# Substitutions in a minibinder against a Marinimicrobia HAD family hydrolase

The target was a HAD family hydrolase from a Marinimicrobia bacterium.

Target sequence: MKYSGLMLDFGGVILKTPFEMHRLVEKKLNFKENTLNWYGPFDPKSDLLWLKMQANKISEQDYWREKSRLIGNLIGKRWTLRDYMTCCYHGFQESDIIRKEAREAIIKVKESGLSVGILTNEIEYFHGKEWMDALDILKNVEYLVDGSRTKVLKPNYRAYQFAIESSGLNANEIIFIDDQIRNVNGAKKSRLHAIYFDVTEPVQAFKIALDLLGVC

Starting binder: SKEELLLYIIELYYEAQKEQVKSEGDDAEDIEKMLKVLLEVIDEYEDVEIESDEEGEELSDEIEKKIKEKLK

The two are predicted to dock like this:
Amino acid sequence: MKYSGLMLDFGGVILKTPFEMHRLVEKKLNFKENTLNWYGPFDPKSDLLWLKMQANKISEQDYWREKSRLIGNLIGKRWTLRDYMTCCYHGFQESDIIRKEAREAIIKVKESGLSVGILTNEIEYFHGKEWMDALDILKNVEYLVDGSRTKVLKPNYRAYQFAIESSGLNANEIIFIDDQIRNVNGAKKSRLHAIYFDVTEPVQAFKIALDLLGVC
Amino acid sequence: SKEELLLYIIELYYEAQKEQVKSEGDDAEDIEKMLKVLLEVIDEYEDVEIESDEEGEELSDEIEKKIKEKLK
Repeated sequence: MKYSGLMLDFGGVILKTPFEMHRLVEKKLNFKENTLNWYGPFDPKSDLLWLKMQANKISEQDYWREKSRLIGNLIGKRWTLRDYMTCCYHGFQESDIIRKEAREAIIKVKESGLSVGILTNEIEYFHGKEWMDALDILKNVEYLVDGSRTKVLKPNYRAYQFAIESSGLNANEIIFIDDQIRNVNGAKKSRLHAIYFDVTEPVQAFKIALDLLGVC
Repeated sequence: SKEELLLYIIELYYEAQKEQVKSEGDDAEDIEKMLKVLLEVIDEYEDVEIESDEEGEELSDEIEKKIKEKLK
């Protein structure tokens, strides 16, 4: 078998995007449906800031900070990035916030005796340690490398090297999935088998990864 | 407007990025060529001031022609 490990981004890949949580957030805040009207990859032409981020004109954190400011303004508050992420993901059932396809893939790979791990820029910074510790899906991963603790973010090659070392595998044995194009390209430069995760088609990348791993 | 034109071009850049990241071999190389052209256009015209509707129309035609020529 050529591949023996699955290495996943967290946000957008395991965790549903904030765009996908907006209907639930609107109910939580007593907003009219479609009040939260930034759609990112689901409607890029209506989200110039998303397009600027994808062209590297602003950072991913800058994108989410601006969106946090926008939603905070709707309720008369100065929201940080943490406030927005807390609103999107705290107090919901795990099944509402975790992508079903990701859960199924993680379980299948683990049950096959193969490695599962996470390389993320932001879990503790966005969500906090208590929320992280409460996620049942994370009990299925063998390692978690979080850029908010290492201070090294994707697409910096050192982020991938930390994760490869943590996996105990060679880079060419690992399938890597990320929803950000720049992170997929960075992983390819680190000799990982990198698959772009299109959040609008959540089945496709997992199907490819499971086939390559020889897992049904 | 200049902003509308740049929005169109930056959206094309994003769509081409998605196609390139999914592609392999000759297809990925063709798309990479398109990405370079689109980024050149974004960088070249980002600060260009348009003083008339005629000038804006000429700029739009120039950009479209440049993209088509580079993609052949």

All structures and binding effects here were computed rather than measured, and they may be mistaken.

## Step 1: Q20L

As far as binding the target goes, Q20L was predicted to be strongly detrimental. Gln20, in the binder's first helix, had made no consistent contact, and leucine only grazed the target's Asn185 and Lys188. Meanwhile, binder Ile10 lost touch with target Lys52 and Ala55, and binder Tyr14 lost its hydrogen bond to target Trp50. A nonpolar group beside polar residues may have shifted the helix while offering little in return. The starting binder remained the working design.

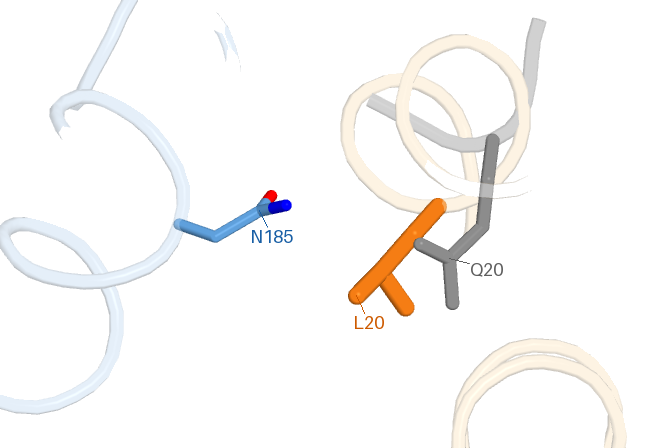
Q20L beside target Asn185, with the old side chain in gray, the new one in orange and target residues in blue. Here and below, any dashes link polar atoms that lie close in one sampled model; a bond that most other predictions lack is treated as absent in the text.

## Step 2: V21W

V21W on the target: a probable impairment, and a large one. Binder Val21, also in the first helix, had rested against the target's Ile181, Val184 and Tyr196, with its backbone hydrogen-bonded to target Lys188. The tryptophan variant could not be placed reliably on the target. Its bulky ring presumably overfilled a site that accommodated valine, and it was dropped.

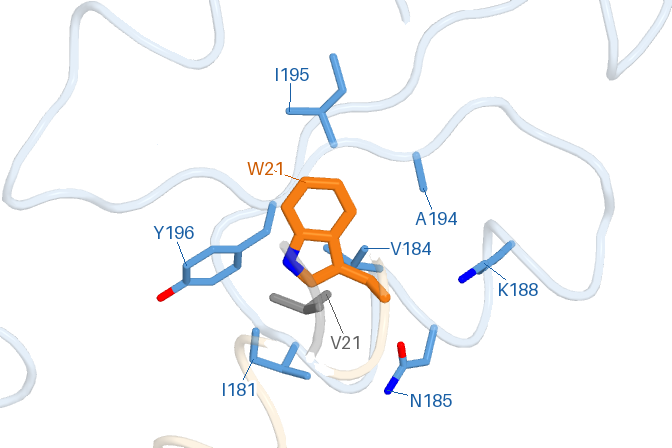
V21W with nearby target residues, including Ile181, Val184, Lys188 and Tyr196.

## Step 3: E11K+E46K

As for E11K+E46K, the binder ended up with far weaker predicted binding. Its Glu11 had lain against target Lys45, while Glu46, in its second helix, had formed a salt bridge with target Lys57. The variant had no dependable binding geometry. Both substitutions reversed a charge near a target lysine, so repulsion was a plausible cause, though their shares could not be separated. Neither was kept.

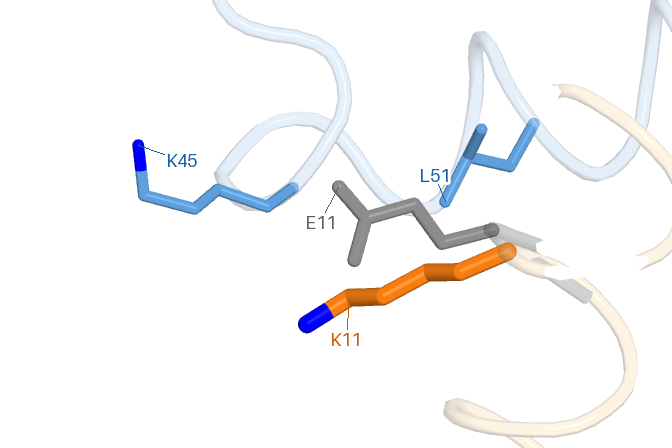
E11K near target Lys45 and Leu51.

## Step 4: I10T+Y14R

In terms of binding the target, I10T+Y14R presumably made the binder far inferior to the working design. Binder Ile10 had covered the target's Leu51, Lys52 and Ala55. A turn further along, Tyr14 had met target Pro44, Trp50, Leu51 and Gln54 and hydrogen-bonded to Trp50. No trustworthy complex emerged for the variant. A small polar residue and a charged one probably served this largely nonpolar patch poorly, and the pair was discarded.

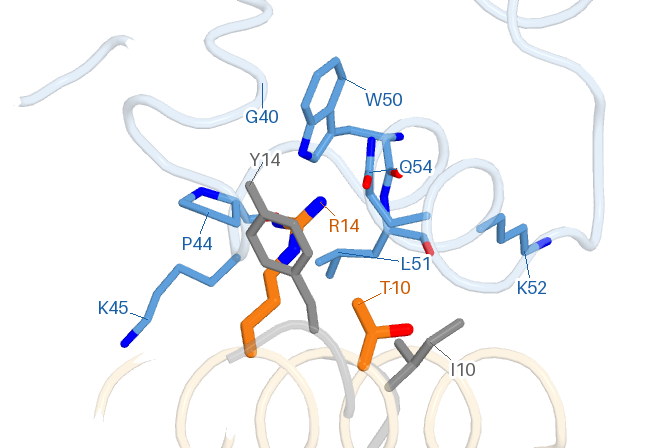
I10T+Y14R laid onto the earlier design's pose, near target Pro44, Trp50, Leu51, Lys52 and Gln54.

## Step 5: E11A+V21I

As far as target binding goes, E11A+V21I was expected to be highly detrimental. The variant's placement was too uncertain to read contacts from. Alanine removed most of the side chain that had met target Lys45, while isoleucine added a carbon where valine had fitted against target Ile181, Val184 and Tyr196. Even that small enlargement may have crowded the site, but it was never tested alone. The working design stayed unchanged.

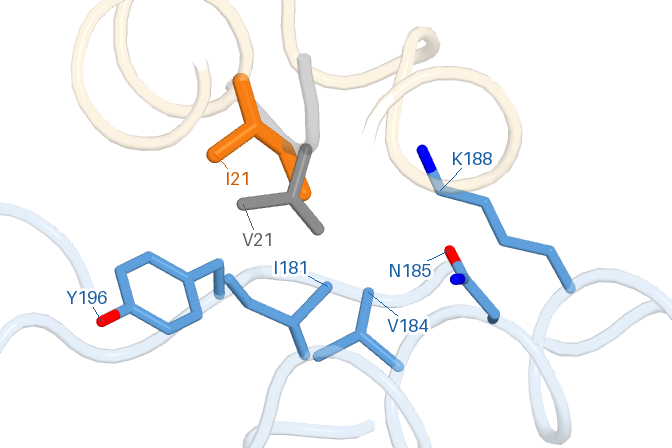
V21I near target Ile181, Val184, Asn185, Lys188 and Tyr196.

## Step 6: V21E

V21E on the target: probably a severe impairment. Again the binder found no convincing position. Glutamate might have paired with target Lys188, but it also brought a charge to the hydrophobic surface of target Ile181, Val184 and Tyr196. Together with the tryptophan result, this suggested that binder position 21 needed to be both compact and nonpolar. Valine stayed.

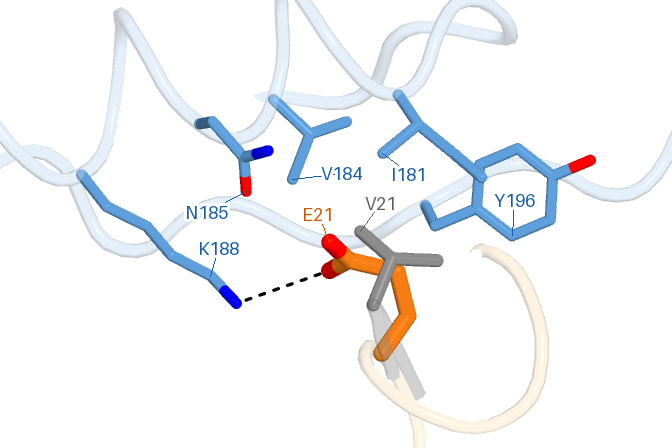
V21E among target Ile181, Val184, Asn185, Lys188 and Tyr196.

## Step 7: I10Y

As for I10Y, the modelled binder ended up binding better. Tyrosine kept isoleucine's contacts with the target's Leu51, Lys52 and Ala55 and extended to Leu48 and Lys57. Its broad ring likely suited the leucines and the hydrocarbon stems of the lysines, while its hydroxyl could tolerate the polar surroundings.

Elsewhere, binder Gln20 gained a hydrogen bond to target Asn185, and binder Glu46 switched its salt bridge from target Lys57 to Lys52. Binder Tyr14 lost its hydrogen bond to target Trp50, and binder Lys22 left target Tyr196. The I10Y variant became the working design.

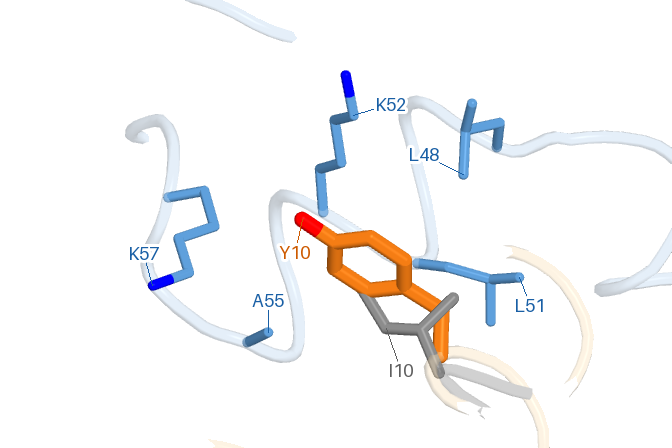
I10Y with target Leu48, Leu51, Lys52, Ala55 and Lys57.

## Step 8: Q17Y

In terms of target binding, Q17Y presumably left the binder much inferior to the working design. Gln17, in the binder's first helix, had hydrogen-bonded to the backbone of target Gln54 while touching target Ile181. The variant could not be positioned with any certainty. A rigid ring probably could not reproduce the amide's bond in the available space, so glutamine was retained.

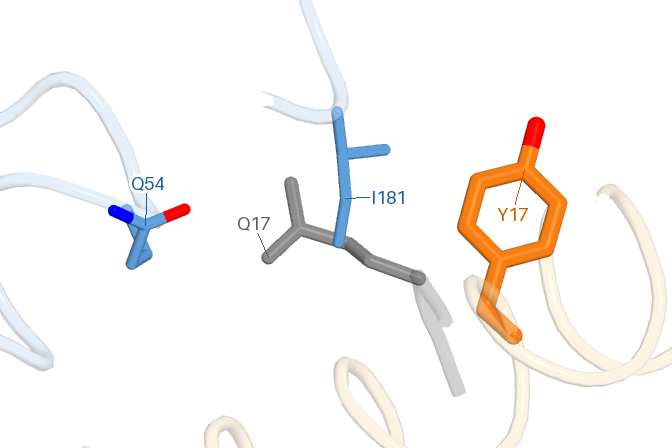
Q17Y laid onto the earlier design's pose, beside target Gln54 and Ile181.

## Step 9: Y13K

As far as binding the target goes, Y13K was computed to be very detrimental. Binder Tyr13 had leaned on target Ala55, which lysine scarcely reached. The binder's Asp43 and Glu46 lost their salt bridges to target Lys57 and Lys52, and its Gln20 lost the bond to target Asn185. Binder Lys22 gained contact with target Tyr196 and a salt bridge to target Asp198, apparently too little to compensate. Exchanging a ring for a positive charge near the target's lysines may have unsettled the interface. The substitution was not adopted.

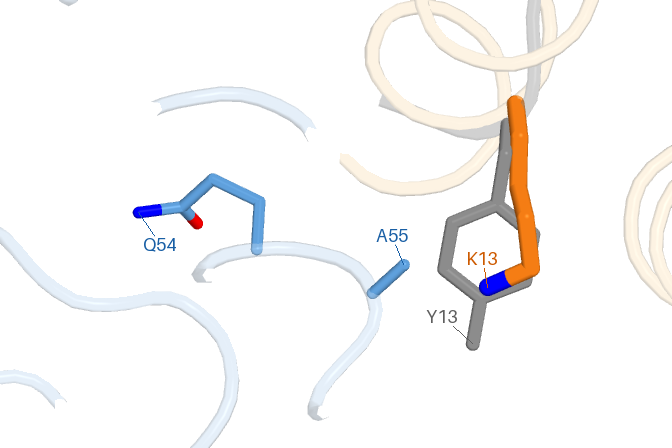
Y13K beside target Gln54 and Ala55.

## Step 10: E11M

E11M on the target: a probable wash. Methionine kept glutamate's contact with target Lys45 and also reached target Pro44 and Leu51. Binder Gln17 settled against target Gln54, but binder Leu7 lost target Leu48 and binder Lys18 lost target Tyr196. These changes may have cancelled out. The negative charge at binder position 11 appeared dispensable, although the working design kept Glu11.

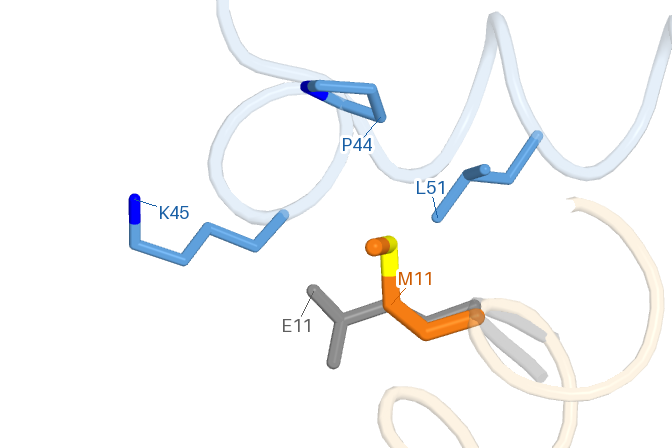
E11M with target Pro44, Lys45 and Leu51.

## Step 11: Y10F+Y14V

As for Y10F+Y14V, the binder was predicted to end up binding much worse. Its Phe10 touched the same target residues as Tyr10 had. Its Val14 kept target Leu51 and Gln54 and picked up Trp50, but no longer reached Pro44. Losing the ring at position 14 seemed the likelier cause, though a role for the hydroxyl of binder Tyr10 could not be excluded. Both tyrosines stayed.

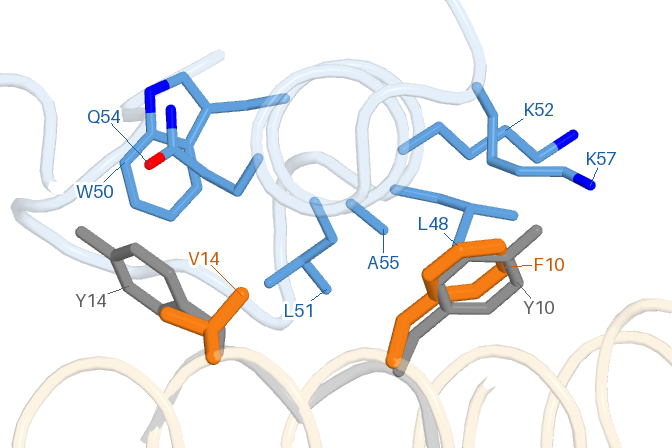
Y10F+Y14V near target Leu48, Trp50, Leu51, Lys52, Gln54, Ala55 and Lys57.

## Step 12: L7K+Y10A

In terms of binding the target, L7K+Y10A presumably made the binder greatly inferior to the working design. Lys7, early in the binder's first helix, preserved leucine's contact with target Leu48 and added a hydrogen bond to the backbone of target Lys45. Binder Ala10, however, reached only target Leu51.

Binder Tyr14 regained its bond to target Trp50 and binder Lys22 returned to target Tyr196, while the links from binder Gln20 to target Asn185 and binder Glu46 to target Lys52 vanished. The surface uncovered at position 10 probably outweighed the gains, though neither substitution was isolated. The pair was set aside.

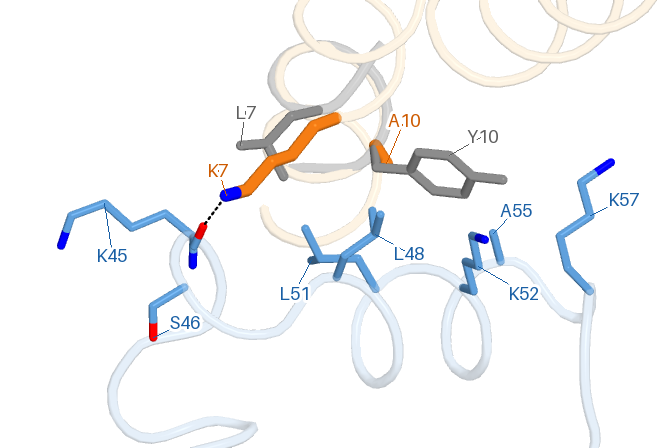
L7K+Y10A near target Lys45, Leu48, Leu51, Lys52, Ala55 and Lys57.

## Step 13: E11R+Y13R

As far as target binding goes, E11R+Y13R was predicted to be heavily detrimental. The arginines still met target Lys45 and Ala55, respectively, so the local contacts did not explain the result. The binder did lose hydrogen bonds from its Gln17 to the backbone of target Gln54 and from its Gln20 to target Asn185, along with Glu46's salt bridge to target Lys52. Binder Lys18 and Lys22 gained salt bridges to target Asp198, and Lys22 also met target Tyr196. As with Y13K, added positive charge may have pushed the binder away from the target's lysines. Neither arginine was carried forward.

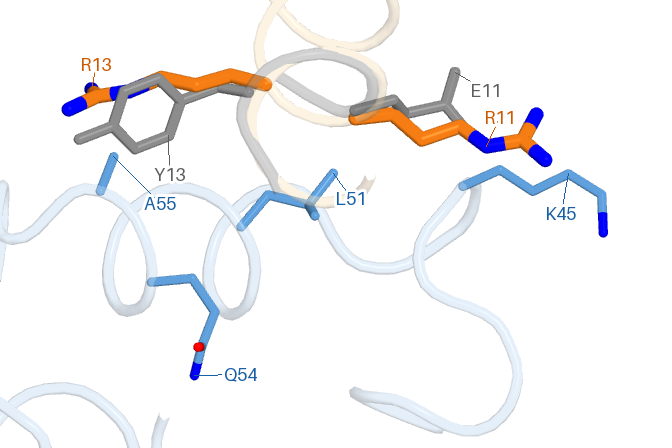
E11R+Y13R near target Lys45, Leu51, Gln54 and Ala55.

## Step 14: Y10M+V21R

Y10M+V21R on the target: probably a major impairment. Binder Met10 held only target Lys52. Binder Arg21 still touched target Ile181 and Tyr196 but lost Val184 and the backbone bond to Lys188. The binder's Leu7 also left target Leu48, and its Gln17 and Lys18 left target Ile181. In exchange, binder Tyr14 touched target Trp50 and binder Glu46 paired with target Lys57. Both ends of the contact surface seemed to have loosened, and the working design was retained.

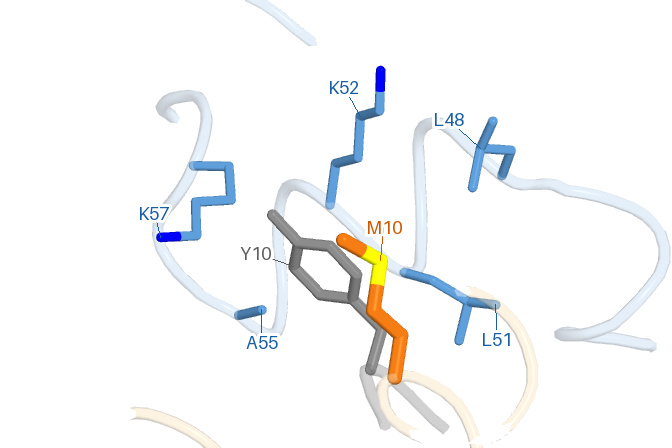
Y10M with target Leu48, Leu51, Lys52, Ala55 and Lys57.

## Step 15: E11Y+Y14F

As for E11Y+Y14F, the binder ended up with better predicted binding. Its Tyr11 kept contact with target Lys45 and added Pro44. Its Phe14 kept target Pro44, Leu51 and Gln54 and added Trp50 and Ile181, while binder Lys22 returned to target Tyr196. The hydroxyl of binder Tyr14 had already lost its bond to target Trp50, so removing it may have cost little and let the ring sit closer. Neither substitution could be credited alone, and both entered the working design.

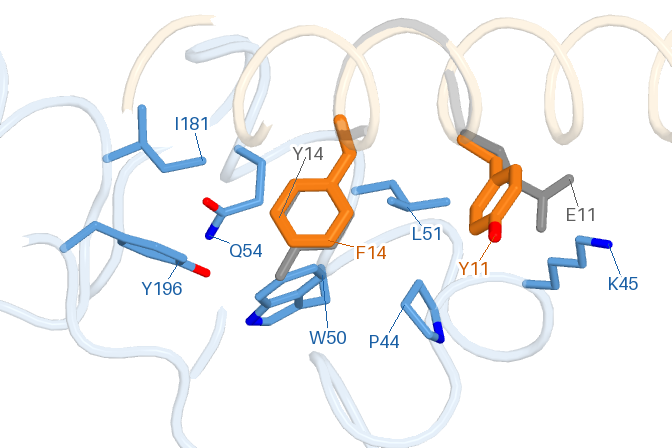
E11Y+Y14F with target Pro44, Lys45, Trp50, Leu51, Gln54, Ile181 and Tyr196.

## What the predictions favored for this target

The best design combined I10Y+E11Y+Y14F. It was predicted to bind far better than the starting binder, with a confidently modelled interface.

Final binder: SKEELLLYIYYLYFEAQKEQVKSEGDDAEDIEKMLKVLLEVIDEYEDVEIESDEEGEELSDEIEKKIKEKLK

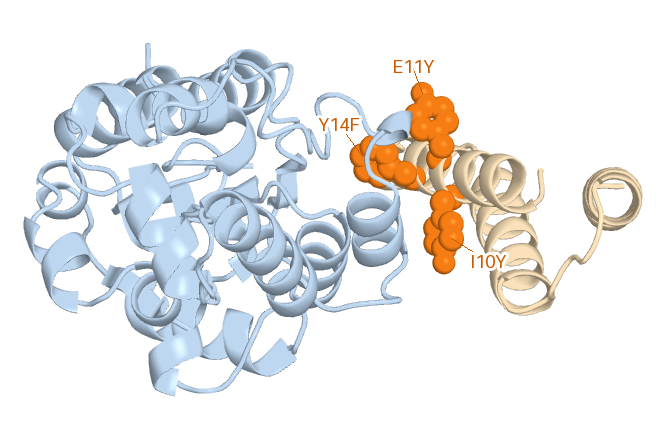
The final complex, with the target in pale blue, the binder in pale orange and side chains that differ from the start as orange spheres.

The predictions favored an aromatic face on the binder's first helix. Tyrosine at position 10, the only improvement isolated in a single substitution, spanned target Leu48, Leu51, Lys52, Ala55 and Lys57. Phenylalanine at 14 reached from target Pro44, Trp50 and Leu51 to Ile181, and tyrosine at 13 covered target Ala55. Position 11 was more permissive, accepting glutamate, methionine or, alongside Phe14, tyrosine next to target Lys45.

Further along, the models favored keeping binder Gln17 for its bond to the backbone of target Gln54, glutamine over leucine at 20, and a compact valine at 21 against target Ile181, Val184 and Tyr196. On the second helix, the acidic Asp43 and Glu46 complemented target Lys57 and Lys52.

The predictions argued against bulk or charge at binder position 21, a ring at 17 and positive charge at 13. On the evidence of paired substitutions only, they also disfavored giving up the rings at 10 and 14 or placing positive charge at 11 or 46. Extra salt bridges to target Asp198 did not rescue variants that had lost polar contacts elsewhere.